The target is the molybdopterin synthase sulfur carrier subunit from Actinomycetota: MPSVTVRIPAVLAQVGDGRTAIPVEAGTVGGALEALFAVLPQLRVHVFDESGGIRPHVALFHEGRTVRGVAGLAGPVAHGDVVTVLQAVSGG

The starting binder is a nanobody of 116 residues, numbered sequentially along the chain rather than by an antibody scheme: QVQLQESGGGLVQAGGSLRLSCAASGNTSSIYLMGWYRQAPGKEREFVAGIYGGLTDYADSVKGRFTISRDNAKNTVYLQMNSLKPEDTAVYYCAADSGRDYRLYWGQGTQVTVSS

Backbone model:
């Protein structure tokens, strides 16, 4: 199983255990997020809303590329890849 | 381990409809992604439609014609395919991602053939 780093903003790190880079084992982008939530379940509500959708101001990246939709979440990851969770600063 | 079984494929005339089903069995309690891919001869497997939590997504080529839905009680995902075109001819594969294994599982595929 690939070793993947999930990076999160400092604000979310404070909700978790203070780390901004969390190593997980996963084979897909979505799998990396689910592995993160298995370790730090309090982070889920900050990424997904009550209906299970991604919150409007959250952006996901895999190796610098935007993760779009379910196809993006199903995308494979390689050993040493980085999945990044950011808050978009747009007025939306 | 997760096993996926597709059904509902077949031969249909252009403009017609088919409904595909994919039932998941085995250790299904943590499946968070289910979806459909297709592969035409000589082409790479491509994403068709998927559900991840509350997210639903479609390839541009099928939007407005195909609808994915899920019955969580049965661990089953469906693909309603309307207004079918010859270009939709492919083997359709079900995919699932499980929280326990963090990897995609694949079905064996079901053939869809759309005649002009």
């Amino acid at each position: 199983m690939p070793s993947v780093t999930v990076r999160i903003p400092a604000v979310l790190a404070q909700v978790g255990d203070g780390r901004t880079a969390i190593p997980v084992e996963a084979g897909t982008v979505g799998g990396a997020l689910e592995a993160l939530f298995a370790v730090l379940p309090q982070l889920r509500v900050h990424v997904f809303d009550e209906s299970g959708g991604i919150r409007p101001h959250v952006a996901l990246f895999h190796e610098g590329r935007t993760v779009r939709g379910v196809a993006g979440l199903a995308g494979p990851v390689a050993h040493g890849d980085v999945v990044t969770v950011l808050q978009a600063v747009s007025g939306g | 381990q997760v096993q996926l079984q597709e059904s509902g494929g077949g031969l249909v005339q252009a403009g017609g409809s088919l409904r595909l089903s994919c039932a998941a069995s085995g250790n299904t309690s943590s499946i968070y992604l289910m979806g459909w891919y297709r592969q035409a001869p000589g082409k790479e497997r491509e994403f068709v439609a998927g559900i991840y939590g509350g997210l639903t997504d479609y390839a541009d080529s099928v939007k407005g014609r195909f609808t994915i839905s899920r019955d969580n009680a049965k661990n089953t995902v469906y693909l309603q395919m309307n207004s079918l075109k010859p270009e939709d001819t492919a083997v359709y594969y079900c995919a699932a991602d499980s929280g326990r294994d963090y990897r995609l599982y694949w079905g064996q595929g079901t053939q869809v053939t759309v005649s002009s």

The site on the target combines two helical stretches, one bearing G30, G31, L33 and E34, the other V70, A71, L73 and A74. Around them lie loop residues, including M1, G27, T28, F48, G52 to I54, and G69. Much of this surface is small or nonpolar side chains, with E34 supplying a negative charge. Every structure and effect described here is a prediction, and none rests on a binding measurement. The starting nanobody serves as the current lead until a variant improves on it.

With G50→Y in CDR2, predicted affinity falls sharply. The glycine only grazes the target's V70, and the tyrosine variant has no reliable modelled pose. A residue without a side chain can let the target come close, and a ring here probably takes up room that V70 needs.

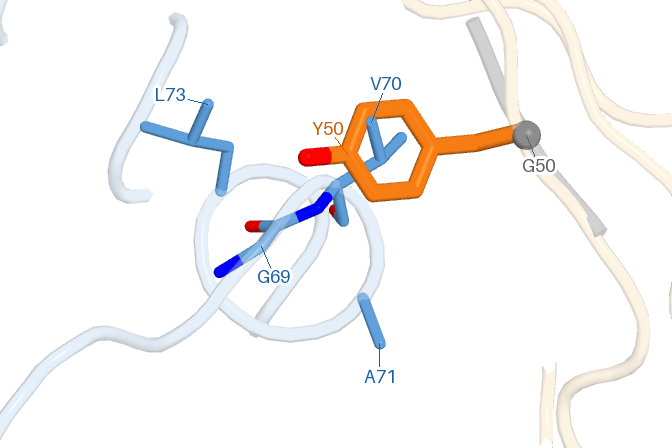
G50→Y laid onto the earlier pose near target G69, V70, A71 and L73, with the old side chain gray, the new one orange and target residues blue. Here and below, any dashes link polar atoms that lie close in one sampled model; the text counts only contacts that most of the models share.

D57→F, also in CDR2, gives a much poorer predicted binder. The aspartate rests against the target's V70 and hydrogen-bonds to its backbone. Phenylalanine offers more nonpolar surface but cannot make that bond, which may be why no dependable complex emerges.

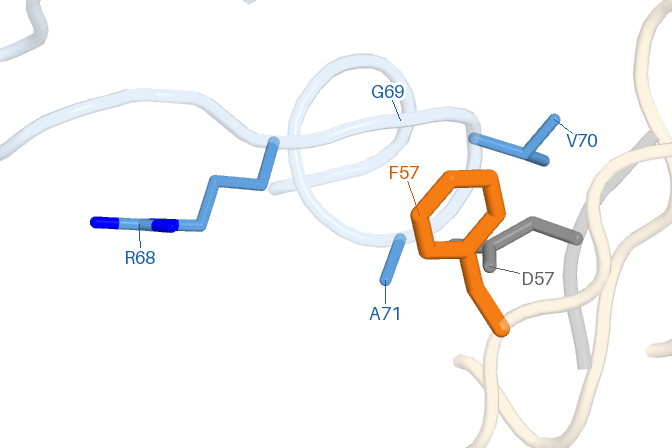
D57→F beside target R68, G69, V70 and A71.

The CDR1 substitution L33→S lowers predicted affinity steeply. The binder's leucine lies against target V70 and A74, a good match of aliphatic groups. The serine variant cannot be placed with confidence, plausibly because a short, polar side chain leaves this patch uncovered.

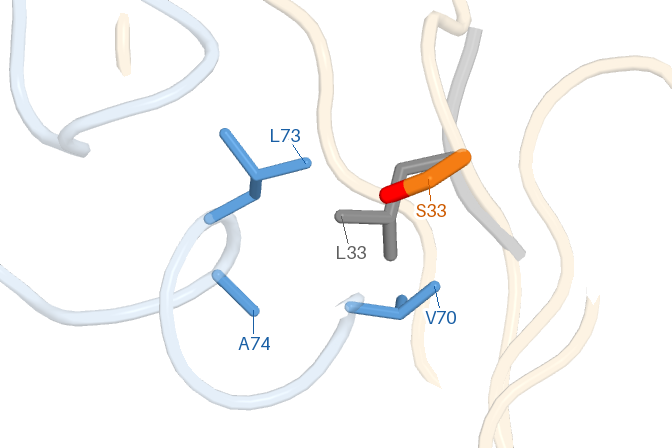
L33→S laid onto the earlier pose, with target V70, L73 and A74.

Y52→F in CDR2 makes the nanobody a far poorer predicted binder. The tyrosine contacts target G30, F48, V70 and L73, and hydrogen-bonds to E34 and the backbone of G30. Phenylalanine keeps the ring and lacks only the hydroxyl, yet its pose is uncertain. This points to the hydroxyl as a polar anchor within a mostly nonpolar contact.

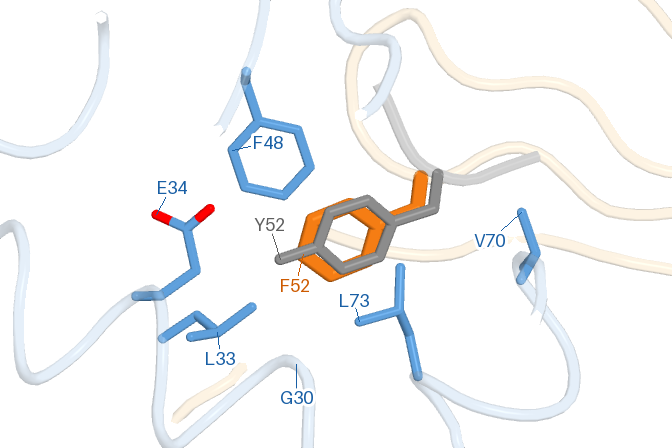
Y52→F among target G30, L33, E34, F48, V70 and L73.

Predicted affinity falls with Y102→M in CDR3. The tyrosine spreads across target M1, A26, G31, E34 and A35, while its backbone bonds to that of G27. Methionine could in principle keep the backbone bond, so its flexible side chain may be the weakness, but there is no trustworthy pose to confirm this.

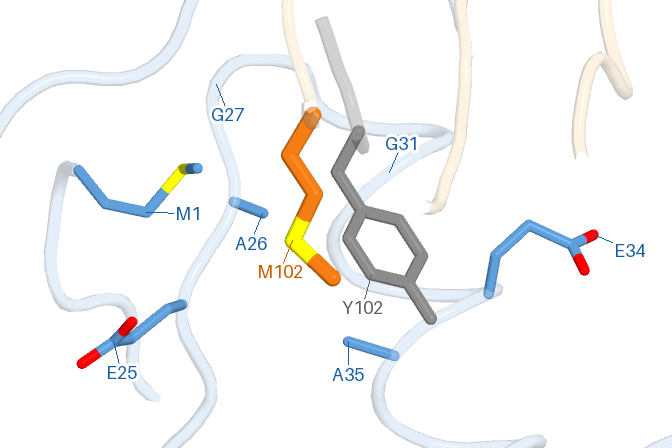
Y102→M with target M1, E25, A26, G27, G31, E34 and A35.

The G50→W variant is a much poorer predicted binder. It puts the largest side chain where glycine just brushes the target's V70 and, like the tyrosine variant, yields no credible pose. Crowding is again the likely cause.

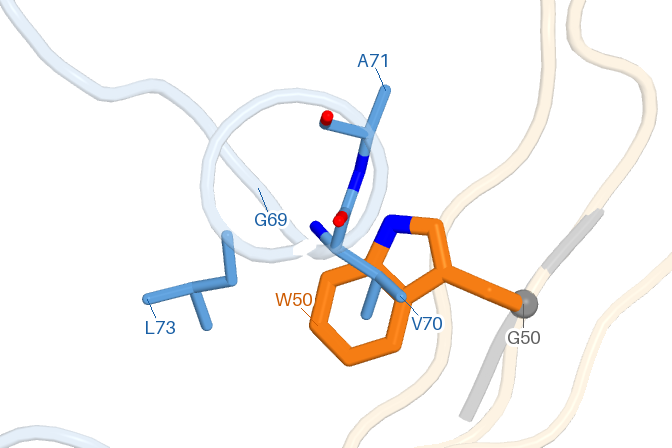
G50→W laid onto the earlier pose near target G69, V70, A71 and L73.

Y32→D in CDR1 brings a large fall in predicted affinity. The tyrosine lies on target G30 and E34 and hydrogen-bonds to the backbone of G31. No firm pose is found for aspartate, which gives up the ring and would probably bring a negative charge close to E34.

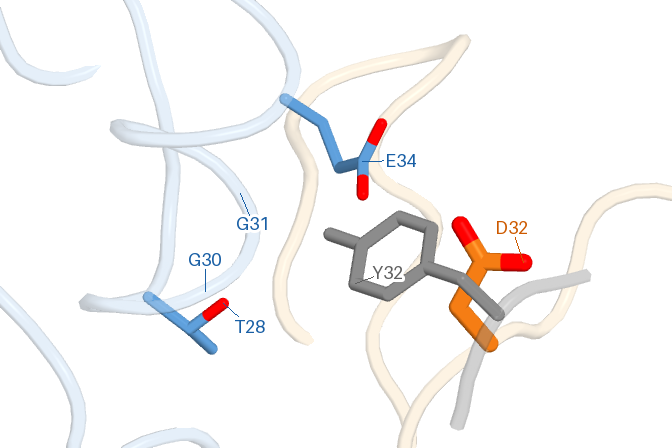
Y32→D beside target T28, G30, G31 and E34.

With G50→R, predicted affinity again drops heavily. The glycine's light touch on target V70 gives way to an unresolved binding mode. Since a flexible, charged side chain fares as badly as the two aromatics, size seems to be their shared problem.

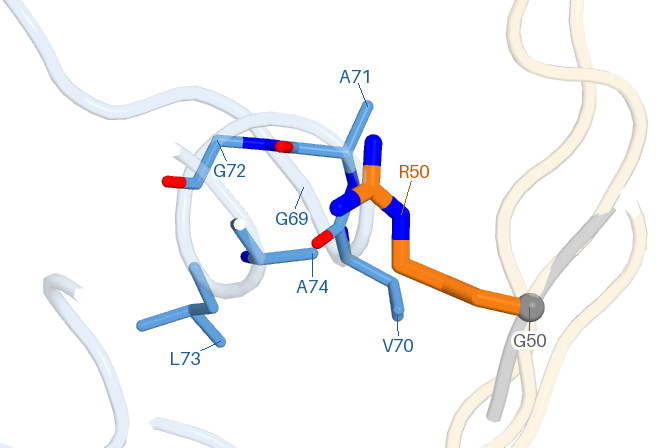
G50→R laid onto the earlier pose, with target residues G69 to A74.

L55→R in CDR2 is a poorer predicted binder. Leucine leans on the target loop at G53 and I54, whereas the arginine variant has no well-defined placement. A compact hydrocarbon probably suits this contact better than a long side chain whose charge needs water or a partner.

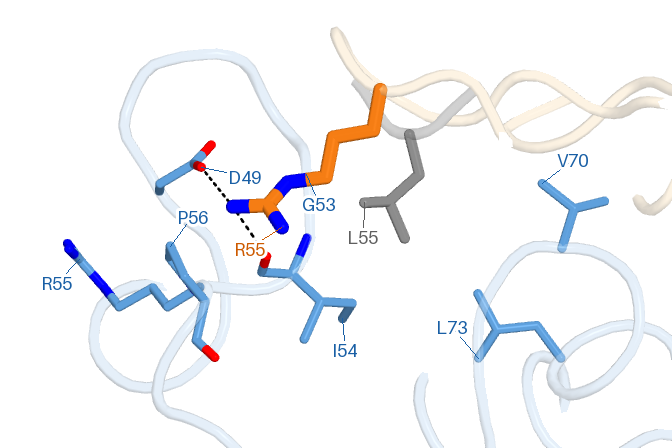
L55→R near target D49, G53, I54, R55, P56, V70 and L73.

Predicted affinity rises with Y32→F, and this variant becomes the current lead. The hydrogen bond to the target's G31 backbone disappears, but the ring now lies against G31 as well as G30 and E34. Glycines leave a helix surface open to a flat ring, and without the hydroxyl this one may settle more snugly. The same chemical change that is costly at binder position 52 is thus helpful at 32.

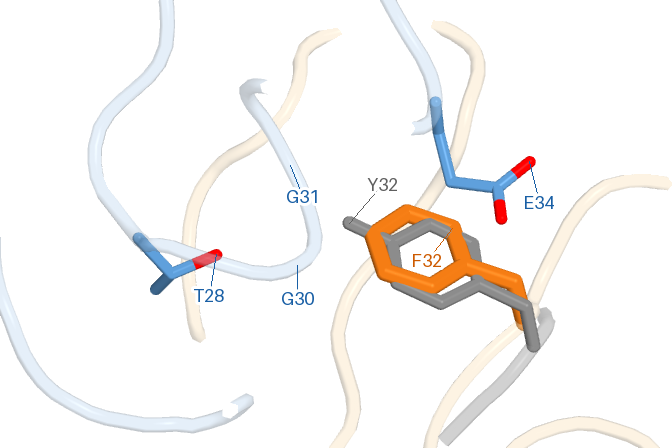
Y32→F beside target T28, G30, G31 and E34.

Y52→T, made on the F32 background, is a far poorer predicted binder. In the current lead, the tyrosine touches target G30, E34, F48, V70 and L73 and retains both hydrogen bonds. The threonine variant has no reliable pose. It offers a hydroxyl, but probably on too short a side chain to reach the same partners.

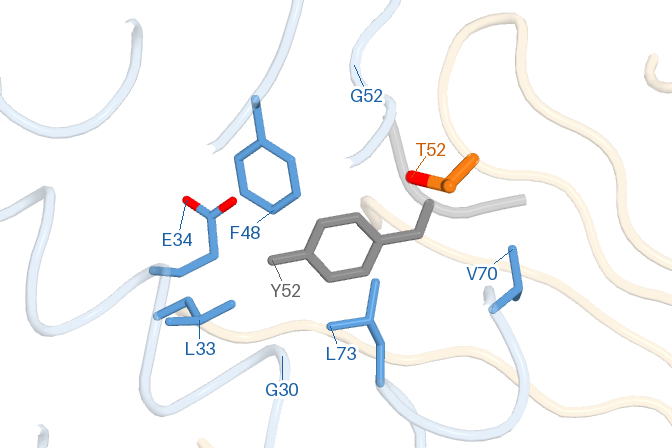
Y52→T among target G30, L33, E34, F48, G52, V70 and L73.

L104→A in CDR3 sends predicted affinity down sharply. The leucine makes only marginal contact with target T28 and A74, yet the alanine variant cannot be positioned with any certainty. So little contact does not explain the loss; the leucine may instead support the shape of its own loop.

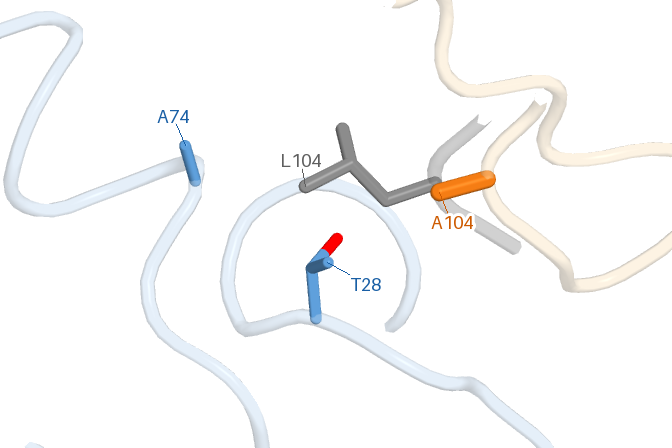
L104→A with target T28 and A74.

The F32→R variant is a much poorer predicted binder than the current lead. Phenylalanine covers target G30, G31 and E34, and although arginine might in principle pair with E34, no convincing complex forms. With charges of both signs now unfavorable, this position appears to call for a flat, neutral face.

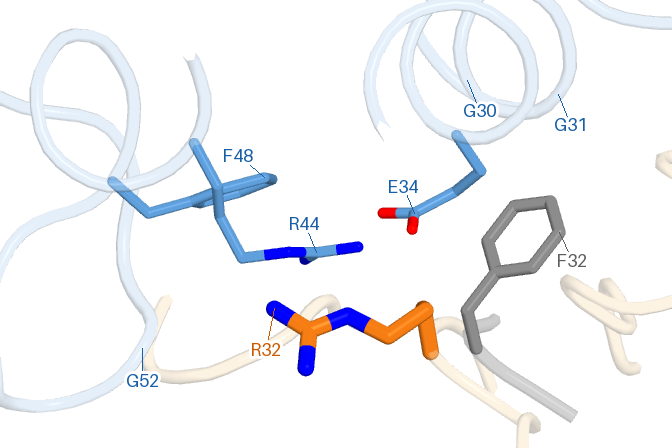
F32→R near target G30, G31, E34, R44, F48 and G52.

Predicted affinity falls a long way with Y52→N. Asparagine can form hydrogen bonds, but lacks the ring that spans target G30, F48, V70 and L73, and its pose is undetermined. Taken with phenylalanine and threonine, it suggests that the site needs both the ring and the hydroxyl at its tip.

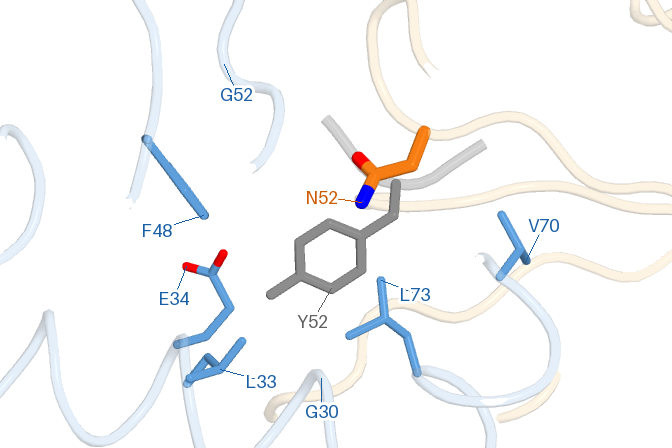
Y52→N among target G30, L33, E34, F48, G52, V70 and L73.

D57→A yields a far poorer predicted binder. Alanine cannot reproduce the aspartate's hydrogen bond to the target's V70 backbone, and no secure pose results. As small and large nonpolar replacements both do badly, the missing carboxylate is the likelier cause than bulk. V70 begins a helical stretch, where exposed backbone NH groups often welcome such an acceptor.

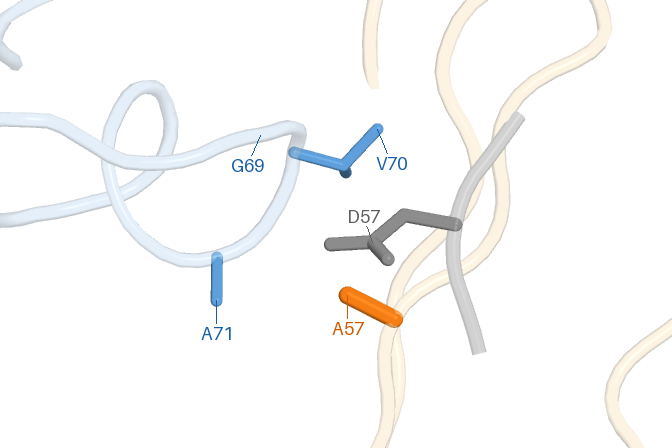
D57→A beside target G69, V70 and A71.

With L33→I, predicted affinity falls steeply. In the current lead, the binder's leucine reaches target V70, L73 and A74, while isoleucine keeps only the last two. The nanobody's framework residue F47 also loses V70, and a new contact between its D57 and target G69 does not compensate. Branching nearer the backbone seems to spoil the fit around V70, even with size and hydrophobicity unchanged.

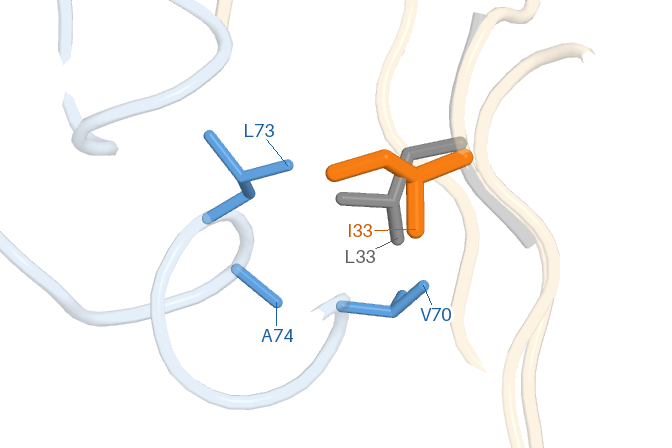
L33→I with target V70, L73 and A74.

Y102→P gives a much better predicted binder and becomes the current lead, carrying F32 with it. Before this substitution, the tyrosine's contacts have already narrowed to target A26 and the backbone bond with G27. Proline gives up both and rests on M1, while the binder's D57 gains contact with target G69. These modest changes hardly account for so large a gain. Proline restricts the backbone and may hold CDR3 in a favorable shape, which flexible methionine would not do.

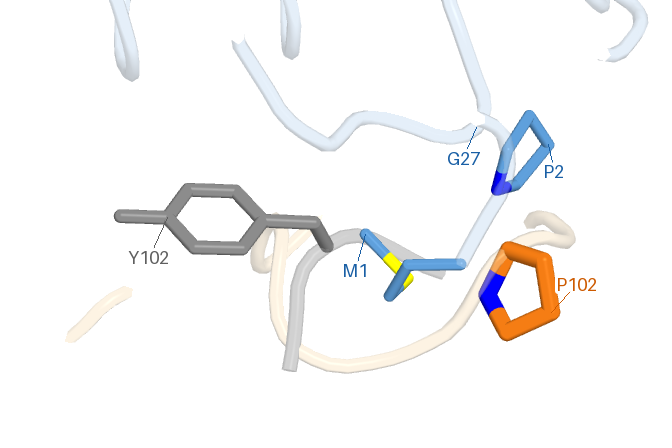
Y102→P, with the old binder laid onto the new pose, near target M1, P2 and G27.

D97→G in CDR3 lowers predicted affinity greatly. The aspartate touches the target's T28 and hydrogen-bonds to it, whereas glycine makes no lasting contact. The effect spreads to CDR2, where Y52 no longer packs against target E34 and L55 trades G53 and I54 for G69. The T28 bond may therefore help to orient the whole nanobody, although glycine could also loosen the loop.

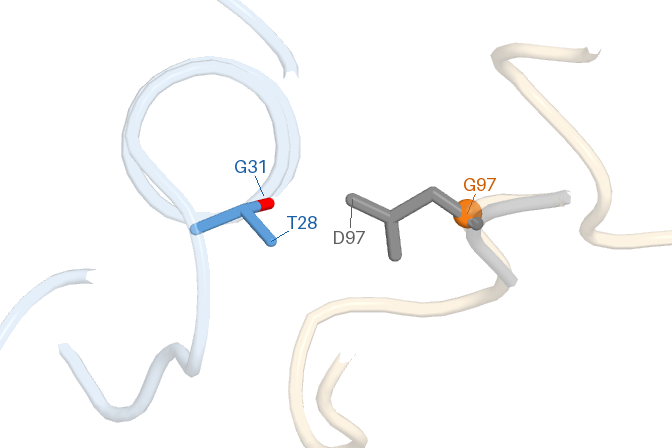
D97→G beside target T28 and G31.

L33→I, now on the lead containing P102, is once more a far poorer predicted binder. Isoleucine retains target L73 and A74 but loses V70, as does the binder's F47, and both F32 and Y52 lose their packing on target G30. In CDR3, G99 and R100 gain backbone bonds to target G27, and R100 touches M1, without making up the deficit. The loss of V70 on both backgrounds suggests that leucine's shape is what secures this patch.

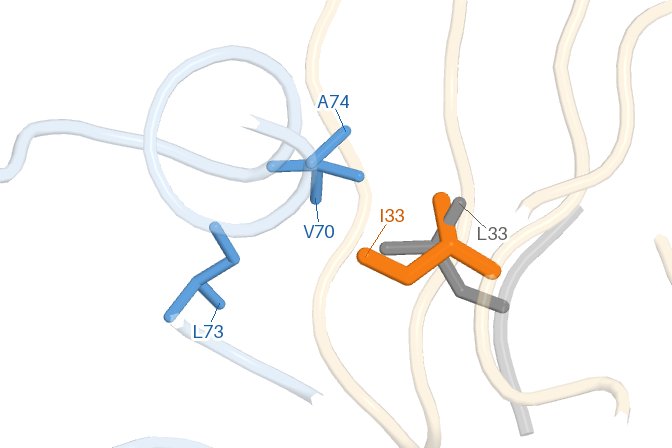
L33→I in the P102 background, with target V70, L73 and A74.

The best design overall carries Y32→F and Y102→P. It is a far better predicted binder than the starting nanobody, and its interface is modelled with confidence. Its sequence is: QVQLQESGGGLVQAGGSLRLSCAASGNTSSIFLMGWYRQAPGKEREFVAGIYGGLTDYADSVKGRFTISRDNAKNTVYLQMNSLKPEDTAVYYCAADSGRDPRLYWGQGTQVTVSS

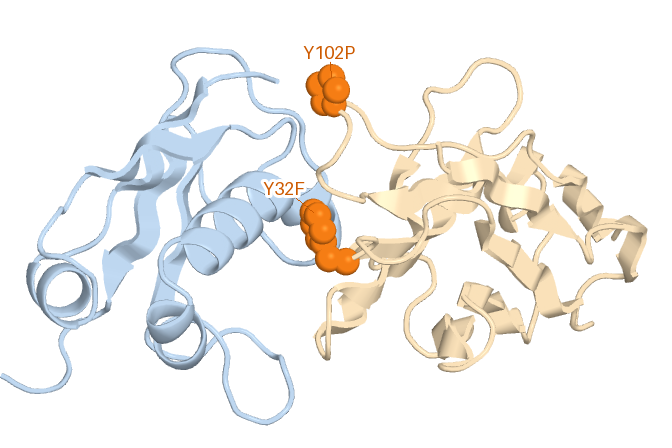
The whole final complex, with the target pale blue, the binder pale orange and the side chains that differ from the start shown as orange spheres.

For this target, the predictions favor a close nonpolar fit around V70, held in place by a few polar anchors. The binder's L33 covers target V70, L73 and A74, while F47, never itself varied, meets V70 and A71, and L55 meets G53, I54 and V70. Binder position 52 does best as tyrosine, bridging the two helical stretches and hydrogen-bonding to E34. Aspartate is favored at 57, where it bonds to the target backbone at V70 and A71, and at 97, where it bonds to T28. Position 32 prefers a plain aromatic ring over target G30, G31 and E34, and 102 prefers proline beside M1.

The same predictions argue against bulk at binder position 50, charge at 32, arginine at 55, serine or isoleucine at 33, and stripping the hydrogen-bonding groups from 52, 57 or 97. They also favor keeping leucine at 104, which, like glycine at 50, matters more than its slight contact with the target would suggest.